The starting design was a 124-residue nanobody against the Pseudomonas ADP-ribose pyrophosphatase YjhB, a NUDIX family enzyme.

Target sequence: MRVRKSARLLVVSPARRILLFRFAHASGALNGSSYWATPGGAVEEGETFASAALRELLEETGIRAPSLGEPVGFRRFEMRMSDGEVVEALEHYFYVRAATEEVCNSLWTTEERAVIAEHRWWTLDDLPLSEETIWPERLTEMVARALAA

Starting design: QVQLVESGGGSVQAGGSLRLSCAASGSTISNYDMAWFRQAPGKGREGVAVIGIRVYRADAVKGRFTISQDNAKNTLYLQMNSLKPEDTAMYYCAALKKGLPNFNLDNVDYVLYWGQGTQVTVSS

Backbone model:
Amino acid sequence: MRVRKSARLLVVSPARRILLFRFAHASGALNGSSYWATPGGAVEEGETFASAALRELLEETGIRAPSLGEPVGFRRFEMRMSDGEVVEALEHYFYVRAATEEVCNSLWTTEERAVIAEHRWWTLDDLPLSEETIWPERLTEMVARALAA
Amino acid sequence: QVQLVESGGGSVQAGGSLRLSCAASGSTISNYDMAWFRQAPGKGREGVAVIGIRVYRADAVKGRFTISQDNAKNTLYLQMNSLKPEDTAMYYCAALKKGLPNFNLDNVDYVLYWGQGTQVTVSS
């Protein structure tokens, strides 16, 4: 089974809200699926998890950061890719303090434009109230740990 | 009205392998999250594996069983390797409501359709 390394970002605004994207698949193996997830993406050849996190942050939100601290969370699970391949996902989560709630999409890839339906800044209290699928499963706990550190 | 028909069950010595298939008709399996459950004699049904956006497997089968599906053939599979006598059970294909965030393998309330089952017997 192929291991897919990903860097994810807990982007928290001055209003103490976290940024999530809603992914909606209209084709492929995941057709008909909709869920909210943190910004982020695959670690590319030659990258560390941290350098991938900085790249994804810039690409998906427009935020430039000079560096990131240590990962604040980790996940390991099996997932199905849009081409139907099942992979072992290995995720490292990095905390990012955003200066504003602006999200710039000018650097989104063609694939991202096809599947990212919207973004939203969520208060931590709203997360457990949602009936939609939100990942990671214990996002509120992960953010709370990041804020306490 | 989805009908699910399992096949590929049988008897095998411990350490052996079997591949179960579940042929679906009446609807496409891509409209559901798909799963395998099993029921040993005298016990309740328990979840074995689920395939949706995420893949979940019971701890007892992790590393030994692999769930997969072929949407073109409208068929769900369970590859069972390194079989143990404890794997002896009736195995059921199931179609679940799509998009559930965290499937609890012990909770059957999410199952919309069941197959008839196929027997797997593992001798020591």
């Amino acid at each position: 089974m192929r291991v897919r390394k990903s860097a994810r970002l807990l982007v928290v605004s001055p209003a103490r809200r976290i940024l999530l994207f809603r992914f909606a698949h209209a084709s492929g193996a995941l057709n008909g699926s909709s869920y909210w997830a943190t910004p982020g993406g695959a670690v590319e050849e030659g990258e560390t998890f941290a350098s991938a996190a900085l790249r994804e942050l810039l690409e998906e939100t427009g935020i430039r950061a000079p560096s990131l601290g240590e990962p604040v969370g980790f996940r390991r699970f099996e997932m199905r890719m849009s081409d139907g391949e099942v992979v072992e996902a290995l995720e490292h989560y990095f905390y990012v303090r955003a200066a504003t709630e602006e999200v710039c999409n000018s650097l989104w890839t063609t694939e991202e434009r096809a599947v990212i339906a919207e973004h939203r800044w969520w208060t931590l209290d709203d997360l457990p109230l949602s009936e939609e699928t939100i990942w990671p499963e214990r996002l509120t706990e992960m953010v709370a740990r990041a804020l306490a550190a | 009205q989805v009908q699910l028909v399992e096949s590929g069950g049988g008897s095998v010595q411990a350490g052996g392998s079997l591949r179960l298939s579940c042929a679906a008709s009446g609807s496409t399996i891509s409209n559901y999250d798909m799963a395998w459950f099993r029921q040993a004699p005298g016990k309740g049904r328990e979840g074995v594996a689920v395939i949706g956006i995420r893949v979940y497997r019971a701890d007892a089968v992790k590393g030994r069983f692999t769930i997969s599906q072929d949407n073109a053939k409208n068929t769900l599979y369970l590859q069972m390797n390194s079989l143990k006598p404890e794997d002896t059970a009736m195995y059921y294909c199931a179609a679940l409501k799509k998009g559930l965030p965290n499937f609890n393998l012990d909770n059957v309330d999410y199952v919309l359709y069941w197959g008839q089952g196929t027997q797997v017997t593992v001798s020591s």

All structures were computer models, and all binding effects were predicted from them rather than measured. Numbering is sequential along each chain, not by an antibody scheme.

The binder's CDR2 lay along a target strand, with Gly52 and Ile53 hydrogen-bonded through their backbones to target Arg80, and Val55 to target Glu78. Binder Arg54 and Arg57 formed salt bridges with target Glu137 and Glu78, respectively. CDR3 reached target Asn31 and Thr133.

## Step 1: Arg54Trp

With Arg54Trp in place, predicted binding was weaker than for the starting design, which was kept. Arginine had rested against target Phe77 and Trp135 while pairing with Glu137. Tryptophan removed the charge and added bulk, but no reliable pose emerged to show which mattered.

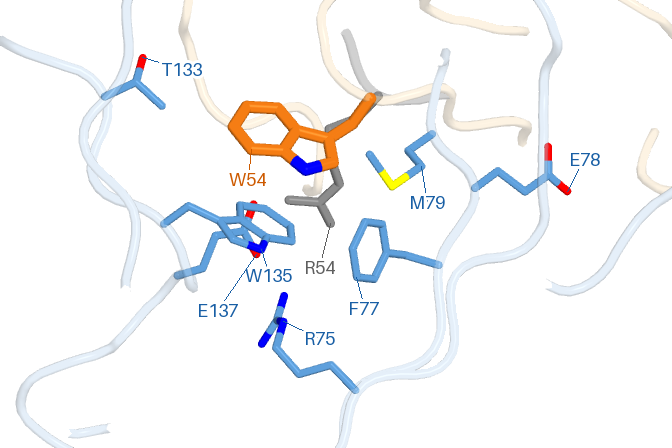
Arg54Trp near target Arg75, Phe77, Trp135 and Glu137, with the old side chain gray, the new one orange and target residues blue. The close-ups each come from a single predicted structure, whose polar contacts are dashed; the text follows the consensus of the predictions, so the two can differ.

## Step 2: Arg54Val + Gly99Asn

If Arg54Val + Gly99Asn was made, the nanobody was expected to bind better. Valine kept the contacts with target Phe77 and Trp135, shedding both the salt bridge and a likely repulsion from target Arg75. In CDR3, Asn99 newly touched target Ser33, and Lys98 reached target Gly32. Either substitution could have supplied the gain, and both were carried forward.

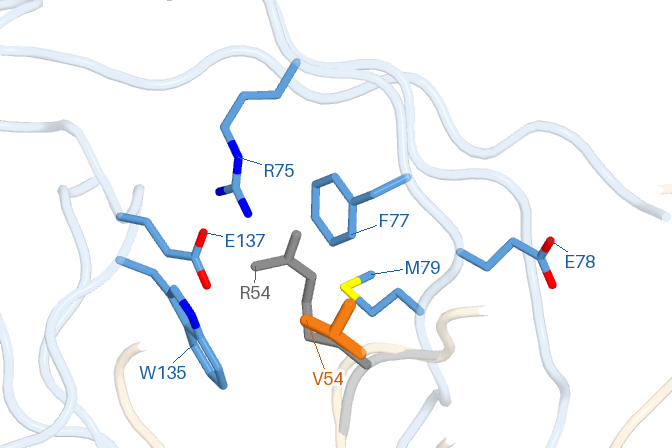
Arg54Val near target Arg75, Phe77, Trp135 and Glu137.

## Step 3: Ile53Phe + Asn99Lys

The predicted effect of Ile53Phe + Asn99Lys on binding was severely detrimental. Ile53 had fitted against target Ser33, Tyr35 and Trp135, with binder Asn99 also beside Ser33. The larger replacements may have crowded this patch, but the variant could not be placed reliably. The pair was dropped.

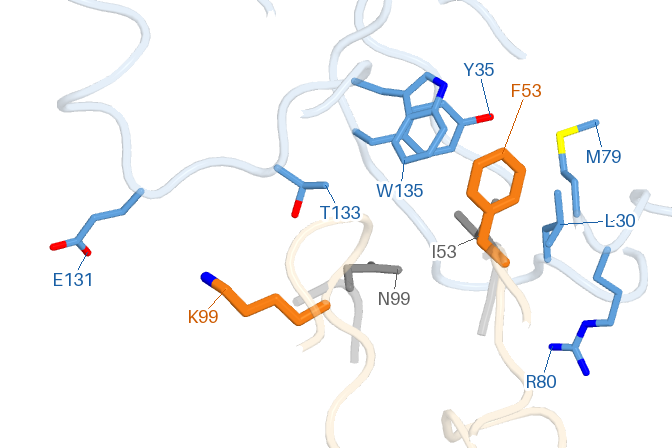
Ile53Phe + Asn99Lys near target Tyr35, Arg80, Thr133 and Trp135.

## Step 4: Gly52Glu

In the Gly52Glu variant, the modelled interaction was greatly weakened, so glycine stayed. Its backbone had bonded to target Arg80. Glutamate might have paired with that arginine, yet no dependable pose formed, suggesting little room for a side chain.

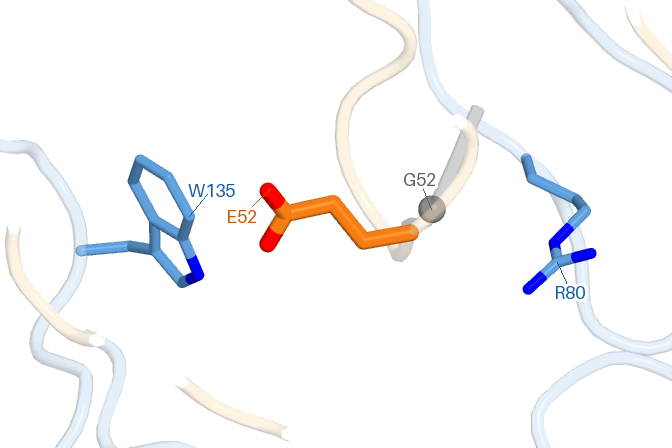
Gly52Glu near target Arg80 and Trp135.

## Step 5: Ile53Pro

Of the two, the best design so far and the Ile53Pro variant, the better predicted binder was the variant, which was adopted. Proline retained isoleucine's contacts and added target Leu30. Binder Gly52 lost its bond to target Arg80, but framework Gln69 now met that residue, and binder Asn99 engaged target Gly32 and Ser34. The ring may have held CDR2 in a suitable shape.

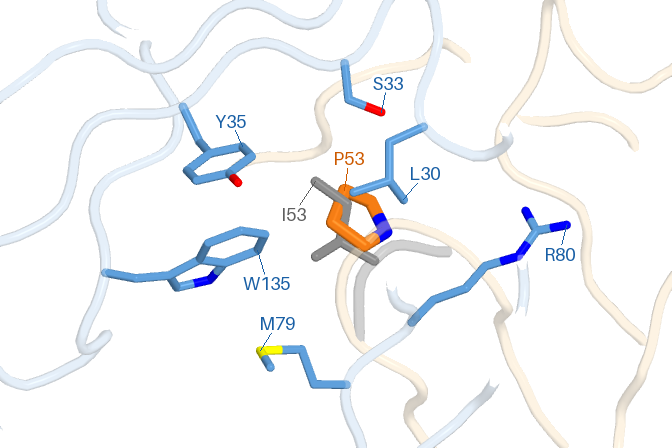
Ile53Pro near target Leu30, Tyr35, Arg80 and Trp135.

## Step 6: Pro53Ala

Entry — Pro53Ala: a predicted regression from the best design so far, not kept. Alanine preserved the backbone bond to target Arg80 and contact with Trp135, but no longer reached Leu30, Ser33 or Tyr35. A hydrogen bond from binder Tyr56 to target Glu137 also disappeared. A methyl group probably underfilled the site.

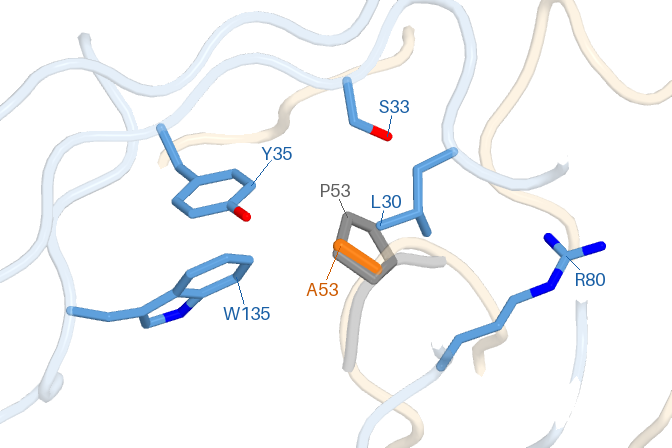
Pro53Ala near target Leu30, Ser33, Tyr35 and Trp135.

## Step 7: Val55His

With Val55His in place, computed binding was far weaker than for the best design so far. Valine had paired backbones with target Glu78 and leaned on Val86, whereas histidine gave no trustworthy pose. A compact, β-branched residue probably suited this strand pairing, and valine stayed.

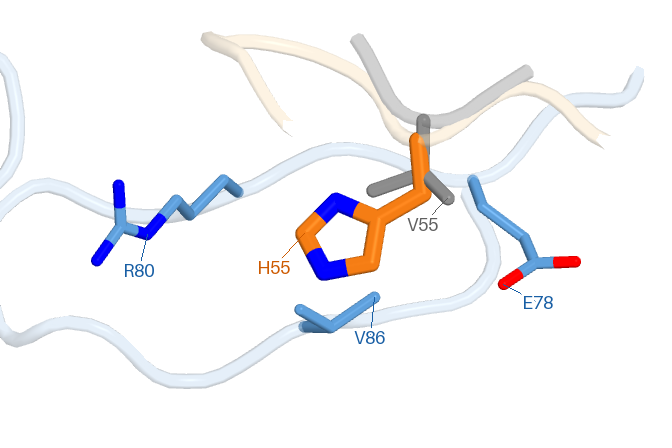
Val55His laid onto the earlier design's pose, near target Glu78, Arg80 and Val86.

## Step 8: Phe103Tyr

If Phe103Tyr was made, better binding was predicted. This CDR3 phenylalanine had made no consistent target contact, while tyrosine settled against target Trp135. The hydroxyl may have shifted the ring, although no hydrogen bond to the target appeared. Tyr103 was carried forward.

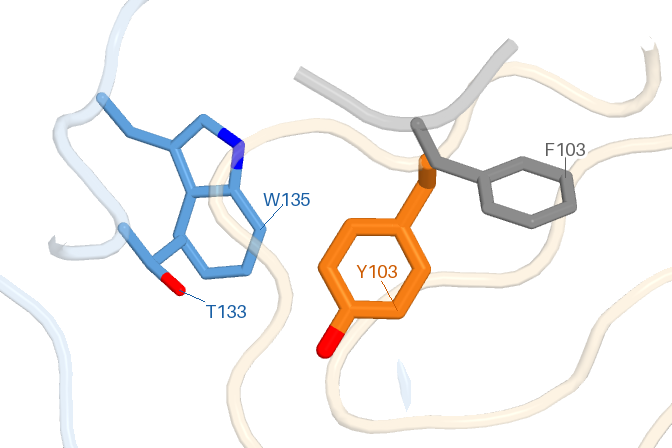
Phe103Tyr near target Thr133 and Trp135.

## Step 9: Val55Leu + Asn99Gly

The computed effect of Val55Leu + Asn99Gly was strongly detrimental, and both were discarded. Glycine could not supply Asn99's side-chain bonds to the backbone of target Gly32 and Ser34, and leucine changed the shape facing target Val86. With two substitutions and no credible pose, the cause remained open.

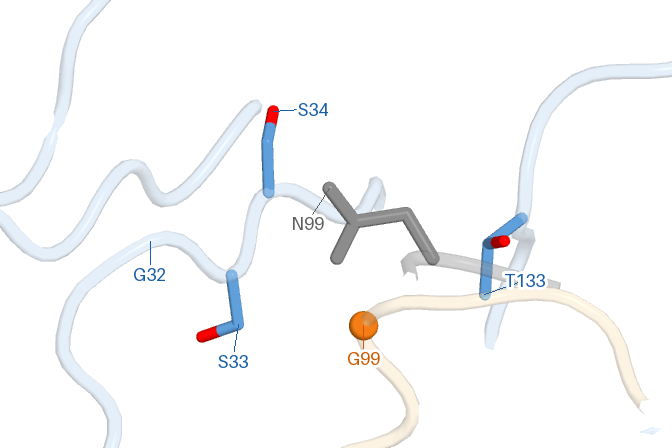
Asn99Gly near target Gly32, Ser33, Ser34 and Thr133.

## Step 10: Ser30Asp + Tyr56Asn

In the Ser30Asp + Tyr56Asn variant, the predicted interaction was strengthened. In CDR1, Ser30 had only grazed target Asn31, whereas aspartate, a good acceptor, hydrogen-bonded to it. Neither residue at binder position 56 held a lasting contact in this comparison, and binder Asn99 lost its backbone bond to target Thr133. The new bond plausibly helped, but was never tested alone. Both substitutions were kept.

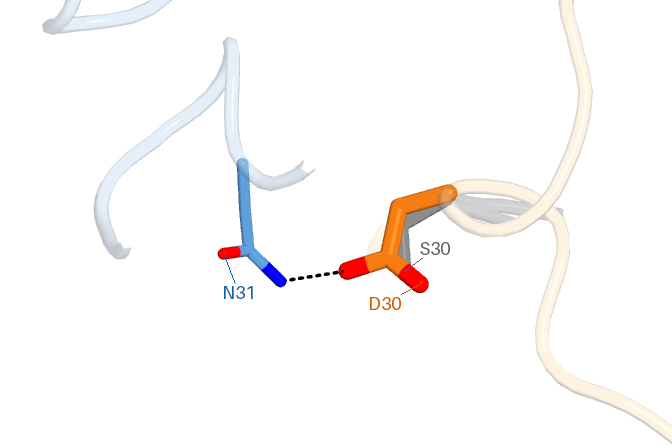
Ser30Asp near target Asn31.

## Step 11: Pro53Ala + Leu100Ile

Between the best design so far and the Pro53Ala + Leu100Ile variant, the former was by far the better predicted binder, and it stayed. Alanine again lost target Tyr35, while Ile100 kept leucine's backbone bond to target Thr133. The contacts did not explain why this loss exceeded the earlier one from Pro53Ala alone.

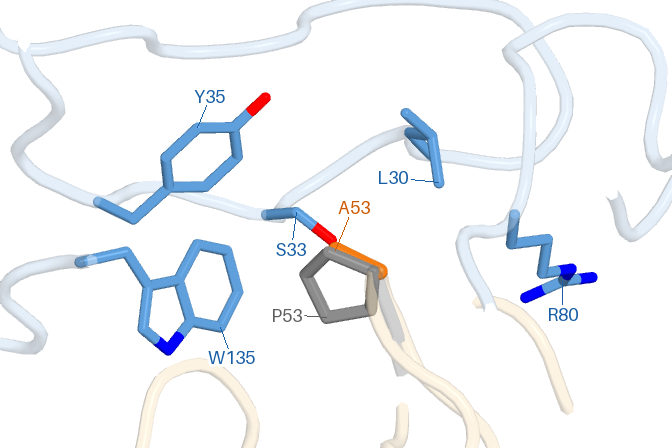
Pro53Ala near target Tyr35, Arg80 and Trp135.

## Step 12: Pro101Leu

Entry — Pro101Leu: a large predicted regression, not adopted. This CDR3 position moved from target Glu131 to Trp135. Binder Pro53 lost its own Trp135 contact, and binder Leu100 its bond to target Thr133. New contacts from binder Lys98 and Asn102 apparently could not offset the rearrangement.

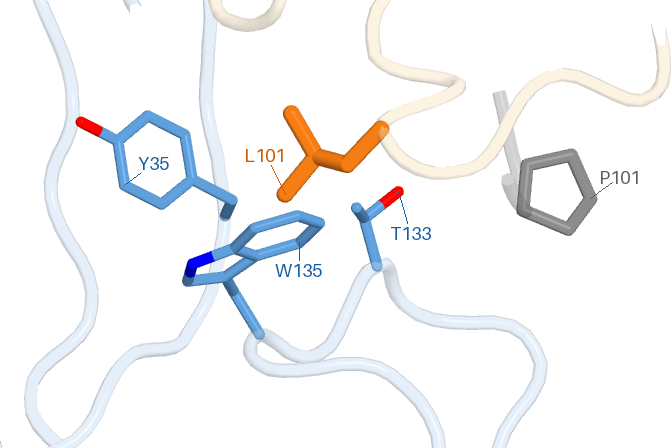
Pro101Leu near target Tyr35, Thr133 and Trp135, with the old binder laid onto the new pose.

## Step 13: Asn99Ser

With Asn99Ser in place, modelled binding was much weaker, so asparagine remained. Serine kept a bond to target Ser34 and regained Thr133, but lost the Gly32 bond and the close fit against Ser33 and Ser34. Elsewhere, binder Lys98 bonded to target Asn31, and binder Pro101 left target Glu131. Serine was probably too short to bridge both backbone sites.

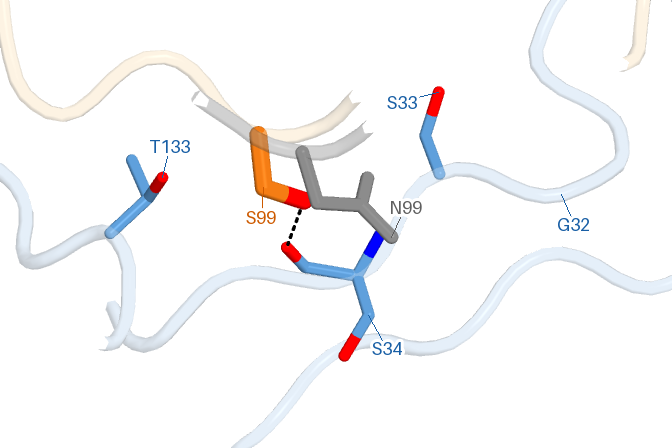
Asn99Ser near target Gly32, Ser33, Ser34 and Thr133.

## Step 14: Gly52Leu

If Gly52Leu was made, the nanobody was expected to bind far worse. Glycine had lightly brushed target Leu30 and Arg80. Leucine lay against Arg80, but the binder docked differently, perhaps displaced by the added bulk. The substitution was dropped.

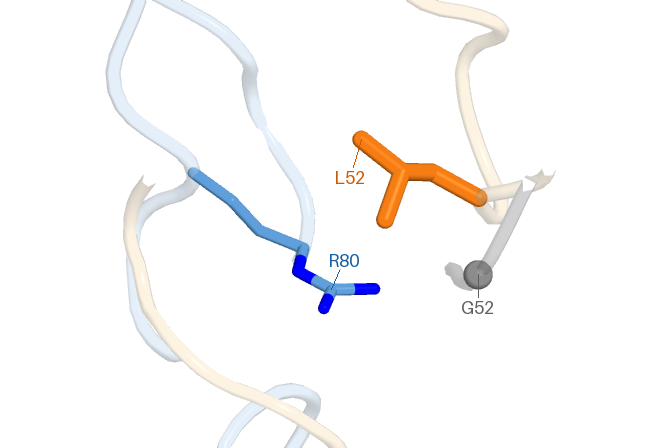
Gly52Leu near target Arg80, with the old binder laid onto the new pose.

## Step 15: Arg57Pro

The predicted effect of Arg57Pro was highly detrimental, and arginine was retained. Proline removed the salt bridge to target Glu78 and may also have distorted the end of CDR2. No convincing pose was available to separate these explanations.

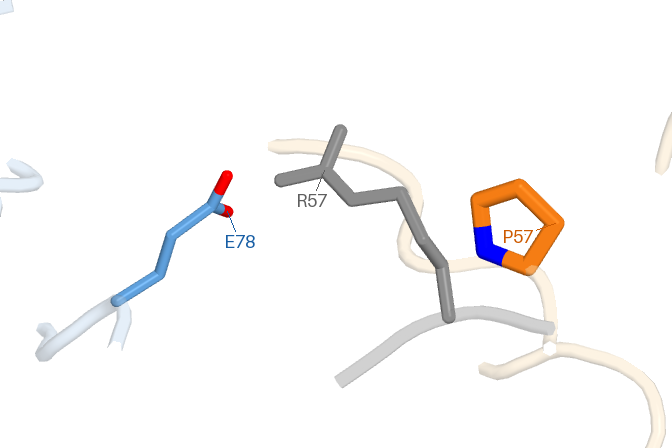
Arg57Pro near target Glu78.

## Step 16: Val54Asp

In the Val54Asp variant, the computed interaction was sharply weakened, and the pose was uncertain. Valine, which stayed, had sat against target Phe77 and Trp135. Aspartate would probably be costly to bury there, and could be repelled by target Glu137.

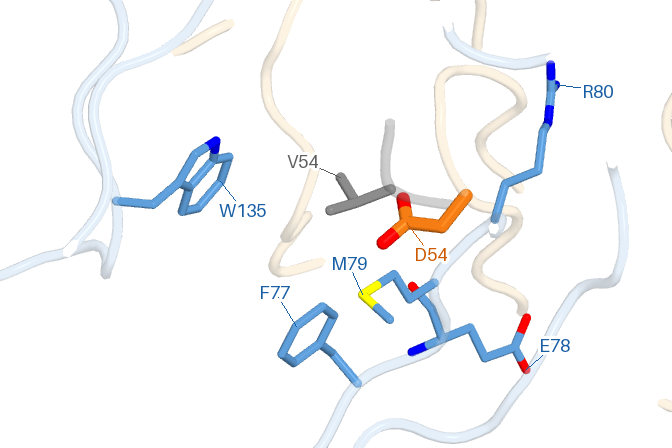
Val54Asp near target Phe77, Glu78 and Trp135.

## Step 17: Gly52Tyr

Of the best design so far and the Gly52Tyr variant, the former was predicted to bind far better and was kept. Tyrosine pressed against target Arg80, which glycine had only skimmed, and the binder again changed pose. This too suggested a lack of space.

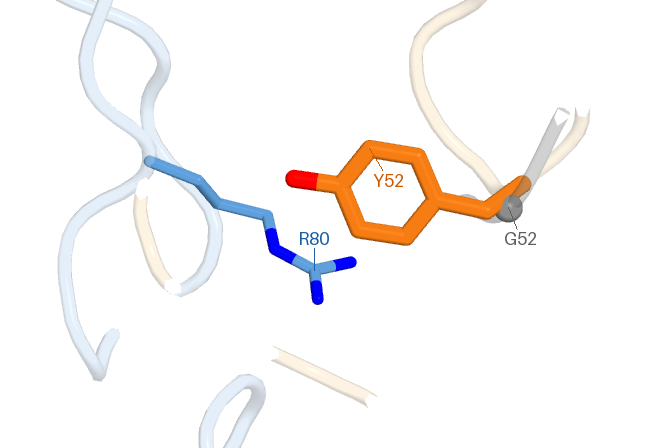
Gly52Tyr near target Arg80, with the old binder laid onto the new pose.

## The final design

The best design came from step 10 and carried Ser30Asp + Ile53Pro + Arg54Val + Tyr56Asn + Gly99Asn + Phe103Tyr. It was predicted to bind far better than the start, through a confidently modelled interface.

Final sequence: QVQLVESGGGSVQAGGSLRLSCAASGSTIDNYDMAWFRQAPGKGREGVAVIGPVVNRADAVKGRFTISQDNAKNTLYLQMNSLKPEDTAMYYCAALKKNLPNYNLDNVDYVLYWGQGTQVTVSS

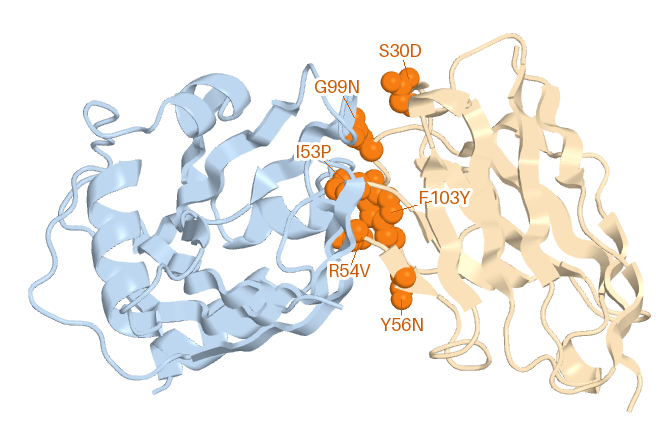
The final complex, with the target pale blue, the binder pale orange and side chains that differ from the start as orange spheres.

The predictions favored a compact CDR2 paired with the backbone of target Glu78 and Arg80. That meant glycine at binder position 52, proline at 53 against target Tyr35 and Trp135, and small hydrophobic valines at 54 and 55 facing target Phe77 and Val86. Arginine at 57 supplied a positive partner for target Glu78.

In CDR3, they favored asparagine at 99 to bond with the backbone of target Gly32 and Ser34, proline at 101 beside target Glu131, and tyrosine at 103 against target Trp135. Binder Asp30 offered an acceptor to target Asn31, though it was only tested together with Asn56.

The predictions argued against adding a side chain at binder position 52, shrinking 53 to alanine, putting tryptophan or aspartate at 54, enlarging 55, shortening 99, introducing proline at 57, or exchanging the proline at 101 for leucine.